The target is IMP dehydrogenase from Bacteroidota, possibly just one domain of it.

Target sequence: MKKVNDILSQRKRDTITVGPDTHVIEALKIMQDQNIGSVVVMEGNQYLGIMTERDYARKVILLGKSSIDASVKEIMSTDLPHINRETTLEMCMIIVSEKNIRYLPVLENGHFVGIISVNDLITATIQDHLDTIEHLKNYIQM

Starting minibinder sequence: SILLEMMGAIAIGRVAILAKDEKTREEWANRGRRKFRELEKKVGPAQFEEFKKILEKSLAKFEKWKKENQ

A model of the two together, with the target as the first chain:
Amino acid sequence: MKKVNDILSQRKRDTITVGPDTHVIEALKIMQDQNIGSVVVMEGNQYLGIMTERDYARKVILLGKSSIDASVKEIMSTDLPHINRETTLEMCMIIVSEKNIRYLPVLENGHFVGIISVNDLITATIQDHLDTIEHLKNYIQM
Amino acid sequence: SILLEMMGAIAIGRVAILAKDEKTREEWANRGRRKFRELEKKVGPAQFEEFKKILEKSLAKFEKWKKENQ
Repeated sequence: MKKVNDILSQRKRDTITVGPDTHVIEALKIMQDQNIGSVVVMEGNQYLGIMTERDYARKVILLGKSSIDASVKEIMSTDLPHINRETTLEMCMIIVSEKNIRYLPVLENGHFVGIISVNDLITATIQDHLDTIEHLKNYIQM
Repeated sequence: SILLEMMGAIAIGRVAILAKDEKTREEWANRGRRKFRELEKKVGPAQFEEFKKILEKSLAKFEKWKKENQ
């Protein structure tokens, strides 16, 4: 059974973090430069939330606010469900599909470990199906 | 998206197969049936029939894996 820990260990990208007082425009420039859709908001070792392009669209653009003046703490998502390393791929898929969310923060004993995206989950699910298909091909060829 | 909802329905079915007791299994099975009915309303008959085939095949394969790896 694939778990969050397996998904995290297979990823080769670093988590990109910013402080809570970082301006939204600066966070967006980081997302552009790194070709990513979200940044994790940390204060020291404390996880505070995740700011996404979706947060920007909904909380800045649609409300007529300024990305130059606003800070990430003002628009970040703080109420996302938390998962841990032992959470199964199935439960992650259920959570994201039912709550219509794109990112899941991974916490272990209250400490931030990483973040899982819907794309990470889809990739892991596709890999699982390919393994199963390969097993069937072996049975058929016997 | 519809793709994500379909993947979620497969995941619910897998959770039901893994349940350790009948009450939990039936609760997850009921949740899966409800999700399945919701999807039927959102997609056309041809796409829903293809999803049914994918779901049944995926869950049968998963059930076989569980039996072999207990």

Every structure and outcome here is computed, not measured in an assay.

Problem: The starting design is the incumbent, the best so far. Its V15 grazes target E90, M91 and I94, and its E63 has no lasting target contact. Does V15L + E63R, written V15->L + E63->R, improve predicted binding?

Solution: No, it is predicted to bind worse, and the incumbent stays. The variant cannot be placed reliably on the target. Leucine may crowd a spot that suits valine, but the charge reversal could also be responsible.

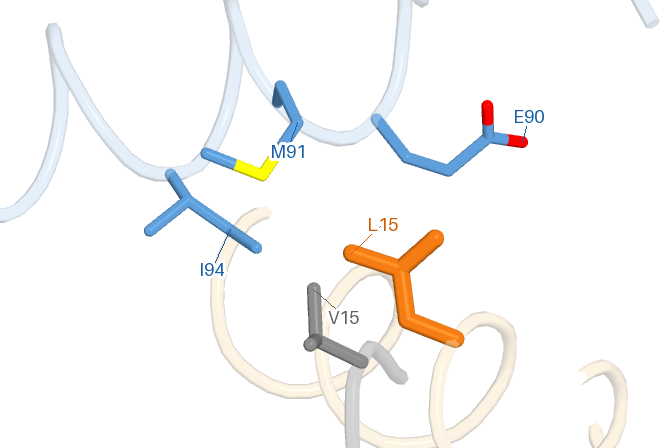
V15->L beside target E90, M91 and I94, with the old side chain gray, the new one orange and target residues blue. Dashes in these pictures mark polar contacts in a single prediction; the text goes by what most predictions agree on, which may be fewer bonds.

Problem: Binder G8 lightly brushes target M93, I94 and S97, while binder L18 rests against target M1. What consequence does G8->A + L18->V have for predicted binding?

Solution: Predicted binding becomes stronger, and both swaps enter the incumbent. A8 and V18 keep the same partners, and binder W65 loses target M1, so the contacts do not explain the gain. Alanine may steady the binder's first helix better than glycine.

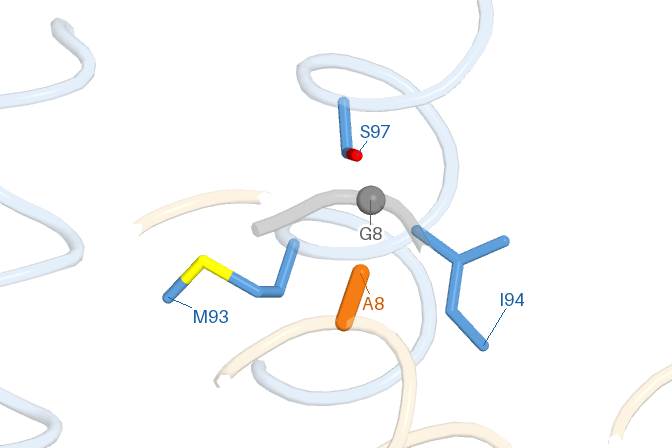
G8->A with target M93, I94 and S97.

Problem: Binder E5 skims target S97, and binder F51 skims target L136. How does E5->K + F51->A affect the computed favourability of binding?

Solution: Computed favourability drops sharply, leaving the incumbent in place. No dependable pose emerges. Both old contacts were faint, so the cause may lie in the reversed charge or in losing a ring that supports the binder's own fold.

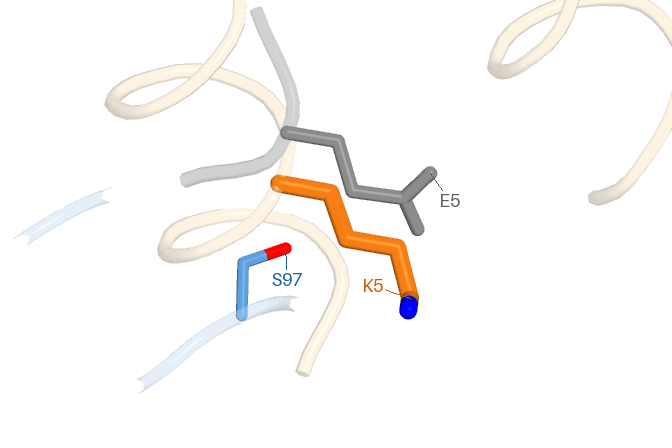
E5->K near target S97.

Problem: Binder M7 nestles against target M93, I122, T125 and I133. Binder Q47 lies against target Y139, with a backbone hydrogen bond to it. Would ordering M7->Y + Q47->S be expected to give a better binder?

Solution: No, a worse binder is predicted, and neither swap is kept. Y7 trades target I122 for L136. S47 retains Y139 and adds a hydrogen bond to it, while binder K35 gains one to target S97. Despite these additions, a rigid ring may fit the hydrophobic patch less well than flexible methionine.

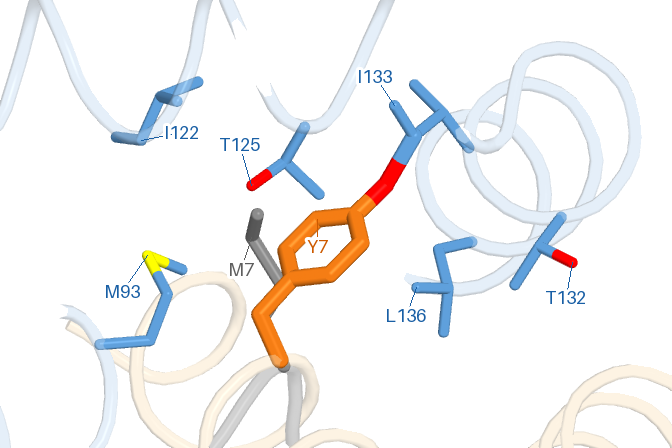
M7->Y among target M93, I122, T125, I133 and L136.

Problem: Binder I2 makes glancing contact with target I140, as binder A8 does with target M93, I94 and S97. With I2->E + A8->I, is modelled binding tightened or loosened?

Solution: Greatly loosened, by the look of the prediction, so the incumbent stands. The variant finds no convincing position. Branched isoleucine may be too large so close to the target helix, though a charge near hydrophobic I140 could also hurt.

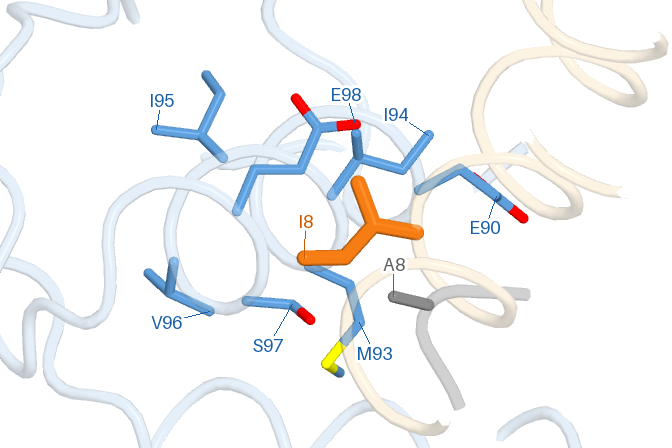
A8->I laid onto the earlier pose, near target M93, I94 and S97.

Problem: Binder M6 contacts target L136 and I140, and binder V18 contacts target M1. Does M6->L + V18->I make the binder bind better in the prediction?

Solution: No, predicted binding is worse, and the incumbent holds. L6 keeps L136 but loses I140, while I18 still meets M1. Binder K35 gains a hydrogen bond to target S97, and binder F51 settles against target Y139. Methionine's longer reach may matter, although the swaps cannot be judged separately.

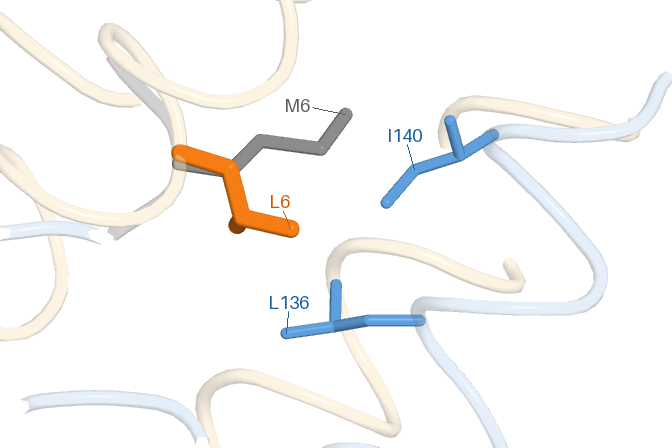
M6->L with target L136 and I140.

Problem: Binder L4 sits against target M93, V96 and S97, and binder E5 only brushes S97. What does L4->I + E5->D do to predicted binding?

Solution: It becomes stronger in the prediction, and this variant is the new incumbent. I4 gives up V96 but reaches target V118 and I122. D5 forms a hydrogen bond to S97, as does binder K35. Isoleucine may fit this hydrophobic surface better, and shorter aspartate may position its carboxylate better for the serine hydroxyl.

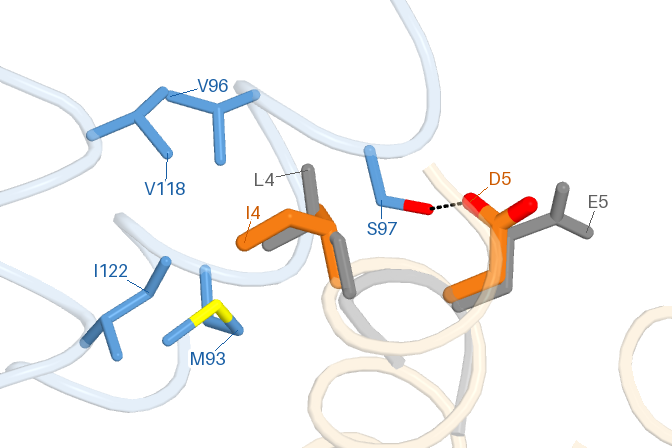
L4->I + E5->D with target M93, V96, S97, V118 and I122.

Problem: Binder L3 leans on target L136 and I140. Binder R14 forms salt bridges with target E90 and D128 and a hydrogen bond with target H129. How is the computed favourability of binding affected by L3->Y + R14->T?

Solution: It falls steeply in the calculation, and the incumbent remains. The variant has no trustworthy pose. Short, neutral threonine cannot bridge those acidic residues, a likely cost, and tyrosine's bulk may add another.

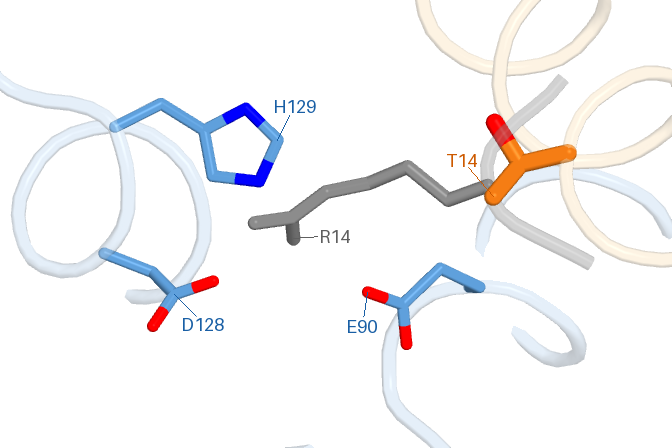
R14->T laid onto the earlier pose, with target E90, D128 and H129.

Problem: Binder R31 makes a salt bridge with target E98, and binder K61 makes one with target D131. Would R31->E + K61->R be worth ordering for better predicted binding?

Solution: No, the prediction is a far worse binder, and both swaps are dropped. Its placement is uncertain. E31 would face E98 with a like charge, making repulsion plausible. R61 stays positive but is not necessarily harmless.

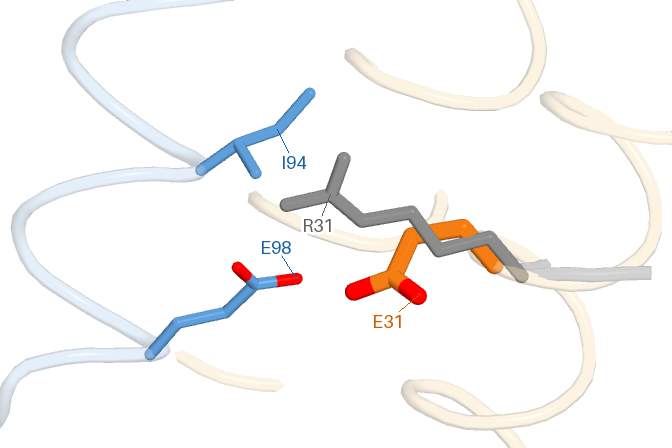
R31->E laid onto the earlier pose, with target I94 and E98.

Problem: Binder I4 touches target M93, S97, V118 and I122, and binder V18 touches target M1. Does I4->L + V18->I tighten or loosen modelled binding?

Solution: Modelled binding is much looser, so the incumbent stays. L4 exchanges I122 for target V96, I18 keeps M1, and binder S58 loses target T132. Side-chain shape at position 4 may matter, but V18->I has now appeared in two losing variants and could share the blame.

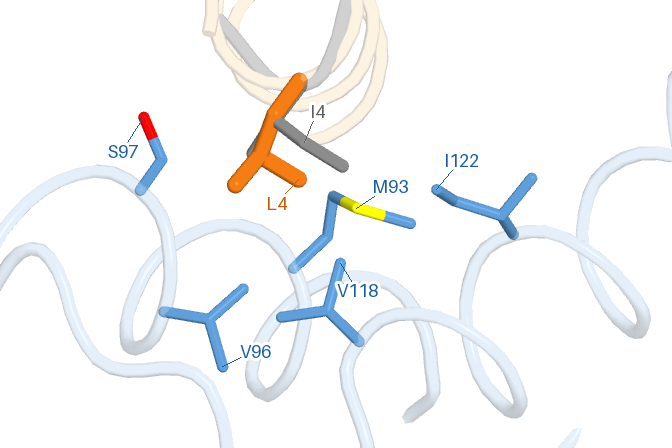
I4->L among target M93, V96, S97, V118 and I122.

Problem: Binder D5 hydrogen-bonds to target S97. Binder E50 hydrogen-bonds to target H135 and lies against target Y139. Does D5->E + E50->H improve predicted binding?

Solution: No, it is expected to bind worse and is set aside. E5 merely skims S97, and H50 has no persistent partner on the target. Both positions lose their hydrogen bonds, suggesting that a carboxylate helps when held at the right distance.

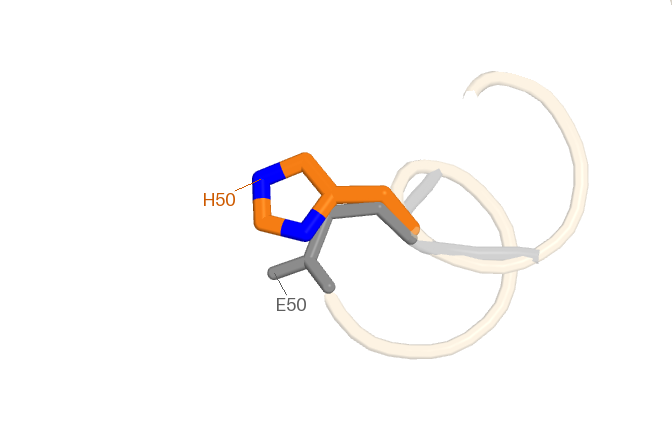
E50->H with the old binder laid onto the new pose and no target residue close enough to draw.

Problem: Binder A8 now rests on target M93, and binder R31 pairs with target E98. What consequence does A8->L + R31->F have for computed binding?

Solution: Computed binding becomes far weaker, and the incumbent is unchanged. No reliable arrangement is found. Leucine, like isoleucine earlier, may overfill position 8, while phenylalanine cannot form the salt bridge. Either could account for the loss.

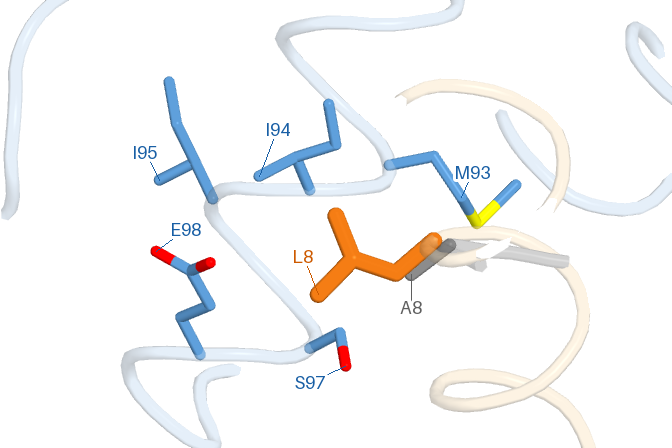
A8->L laid onto the earlier pose, near target M93, I94 and S97.

Problem: Binder A11 fits against target E90 and I94, and binder K61 pairs with target D131. How does the predicted favourability of binding respond to A11->G + K61->R?

Solution: Predicted favourability goes down a long way, and neither swap survives. G11 and R61 retain only faint contact with those partners. Binder A8 shifts from target M93 to I94, binder R14 loses its salt bridge to target D128, and binder S58 loses target T132. Removing alanine's methyl group may unsettle the helix and its seating, though K61->R again accompanies a large loss.

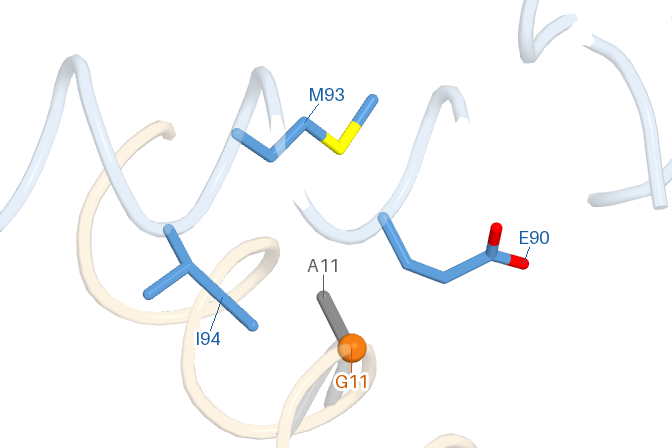
A11->G with target E90, M93 and I94.

Problem: Binder L3 lies against target L136 and I140, while binder A9 makes no consistent target contact. Would ordering L3->Q + A9->L be expected to give a better binder?

Solution: Yes, a better binder is predicted, and it becomes the incumbent. Q3 only grazes target I122, K137 and I140, and L9 stays clear of the target. The contacts do not explain the improvement. Glutamine may suit a partly exposed edge, or leucine may support the binder's fold.

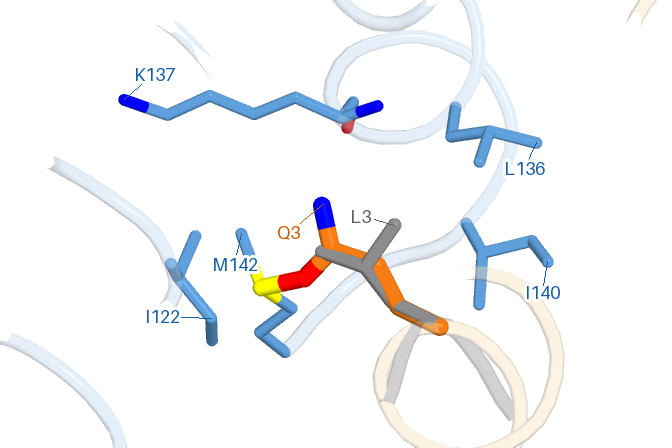
L3->Q near target I122, L136, K137 and I140.

Problem: Binder I10 meets target I133, and binder Q47 meets target Y139. With I10->F + Q47->M, is predicted binding tightened or loosened?

Solution: Much loosened, going by the prediction, so the incumbent holds. Neither F10 nor M47 maintains contact with the target. Added hydrophobic bulk seems of little use when its shape does not match the surface.

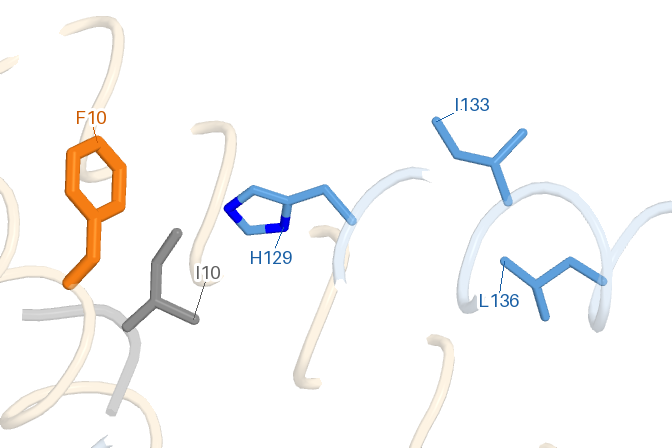
I10->F near target H129, I133 and L136.

Problem: Binder I10 sits beside target I133, and binder V18 beside target M1. Does I10->Y + V18->F make for better modelled binding?

Solution: No, modelled binding is far worse, and the variant is discarded. It cannot be positioned with any certainty. A second ring at position 10 accompanies a large loss, suggesting limited room, though F18 may also crowd its site.

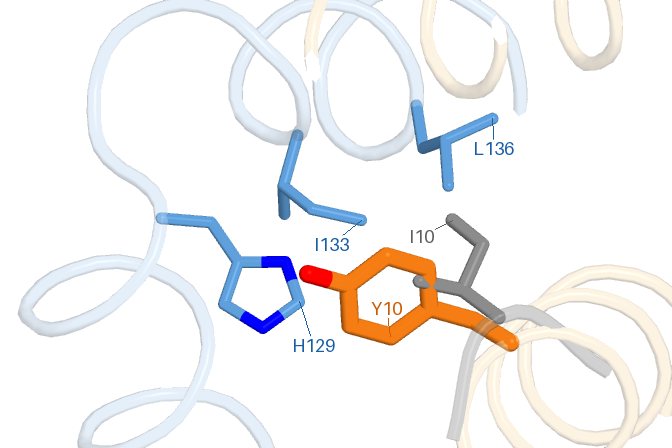
I10->Y laid onto the earlier pose, with target H129, I133 and L136.

Problem: Binder Q3 brushes target I122, K137 and I140, while binder R14 engages target E90, D128 and H129. What follows for predicted binding from Q3->F + R14->E?

Solution: It becomes far weaker in the prediction, and the incumbent remains. No credible pose is found. E14 would put negative charge beside E90 and D128, probably repelling them. As before, losing R14 coincides with a ring at position 3, so the effects cannot be separated.

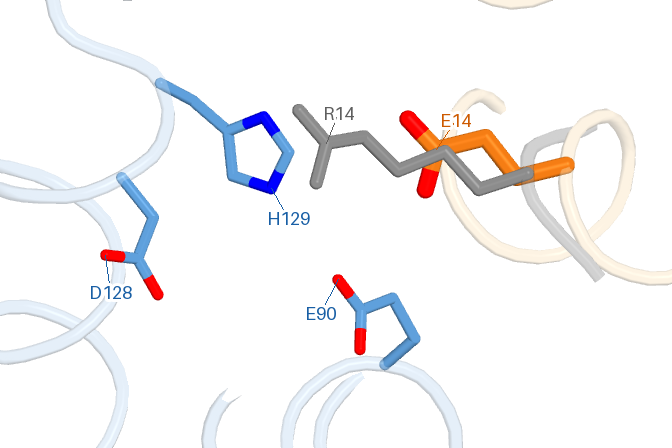
R14->E with target E90, D128 and H129.

Problem: Binder M7 lies against target M93, I122 and T125, and binder I54 against target T132 and L136. How is the computed favourability of binding affected by M7->Q + I54->Y?

Solution: Computed favourability falls sharply, and the incumbent stays. Q7 retains only M93, while Y54 loses its old partners and just grazes target H129. Polar glutamine probably suits the hydrophobic patch poorly, and tyrosine may not fit where isoleucine does.

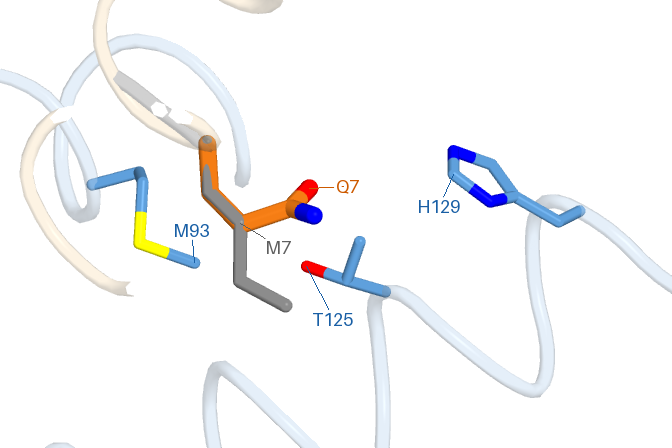
M7->Q with the old binder laid onto the new pose, near target M93, T125 and H129.

The best design overall carries L3->Q + L4->I + E5->D + G8->A + A9->L + L18->V. It is predicted to bind far better than the start, with a confidently modelled interface.

Final sequence: SIQIDMMALIAIGRVAIVAKDEKTREEWANRGRRKFRELEKKVGPAQFEEFKKILEKSLAKFEKWKKENQ

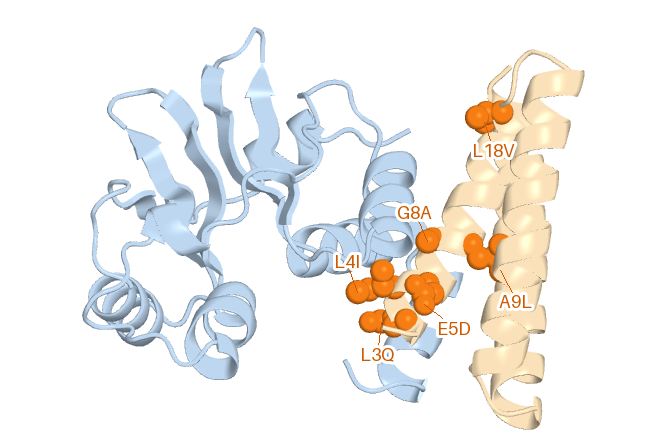
The whole final complex, with the target pale blue, the binder pale orange and side chains that differ from the start as orange spheres.

The predictions favor a first helix with closely fitted nonpolar side chains, although paired swaps leave each position's share uncertain. Binder I4 meets target S97 and V118, M6 spans target L136 and I140, M7 covers target M93, I122 and T125, and I10 meets target I133. Alanine appears to suit binder positions 8 and 11, close to target M93, E90 and I94. Binder I12 and W28 also cover I94, with W28 reaching target M91, though neither is varied. Binder V18 contacts target M1, and on the third helix binder I54 meets target T132 and L136 while Q47 meets target Y139.

Around this core, the predictions favor complementary polar groups: binder R14 for target E90, D128 and H129, binder R31 for target E98, and binder D5 and K35 for target S97. They disfavor removing or reversing those arginines' charges, enlarging position 8, glycine at 11, glutamine at 7, and aromatic rings at binder positions 3, 7, 10, 18 or 54.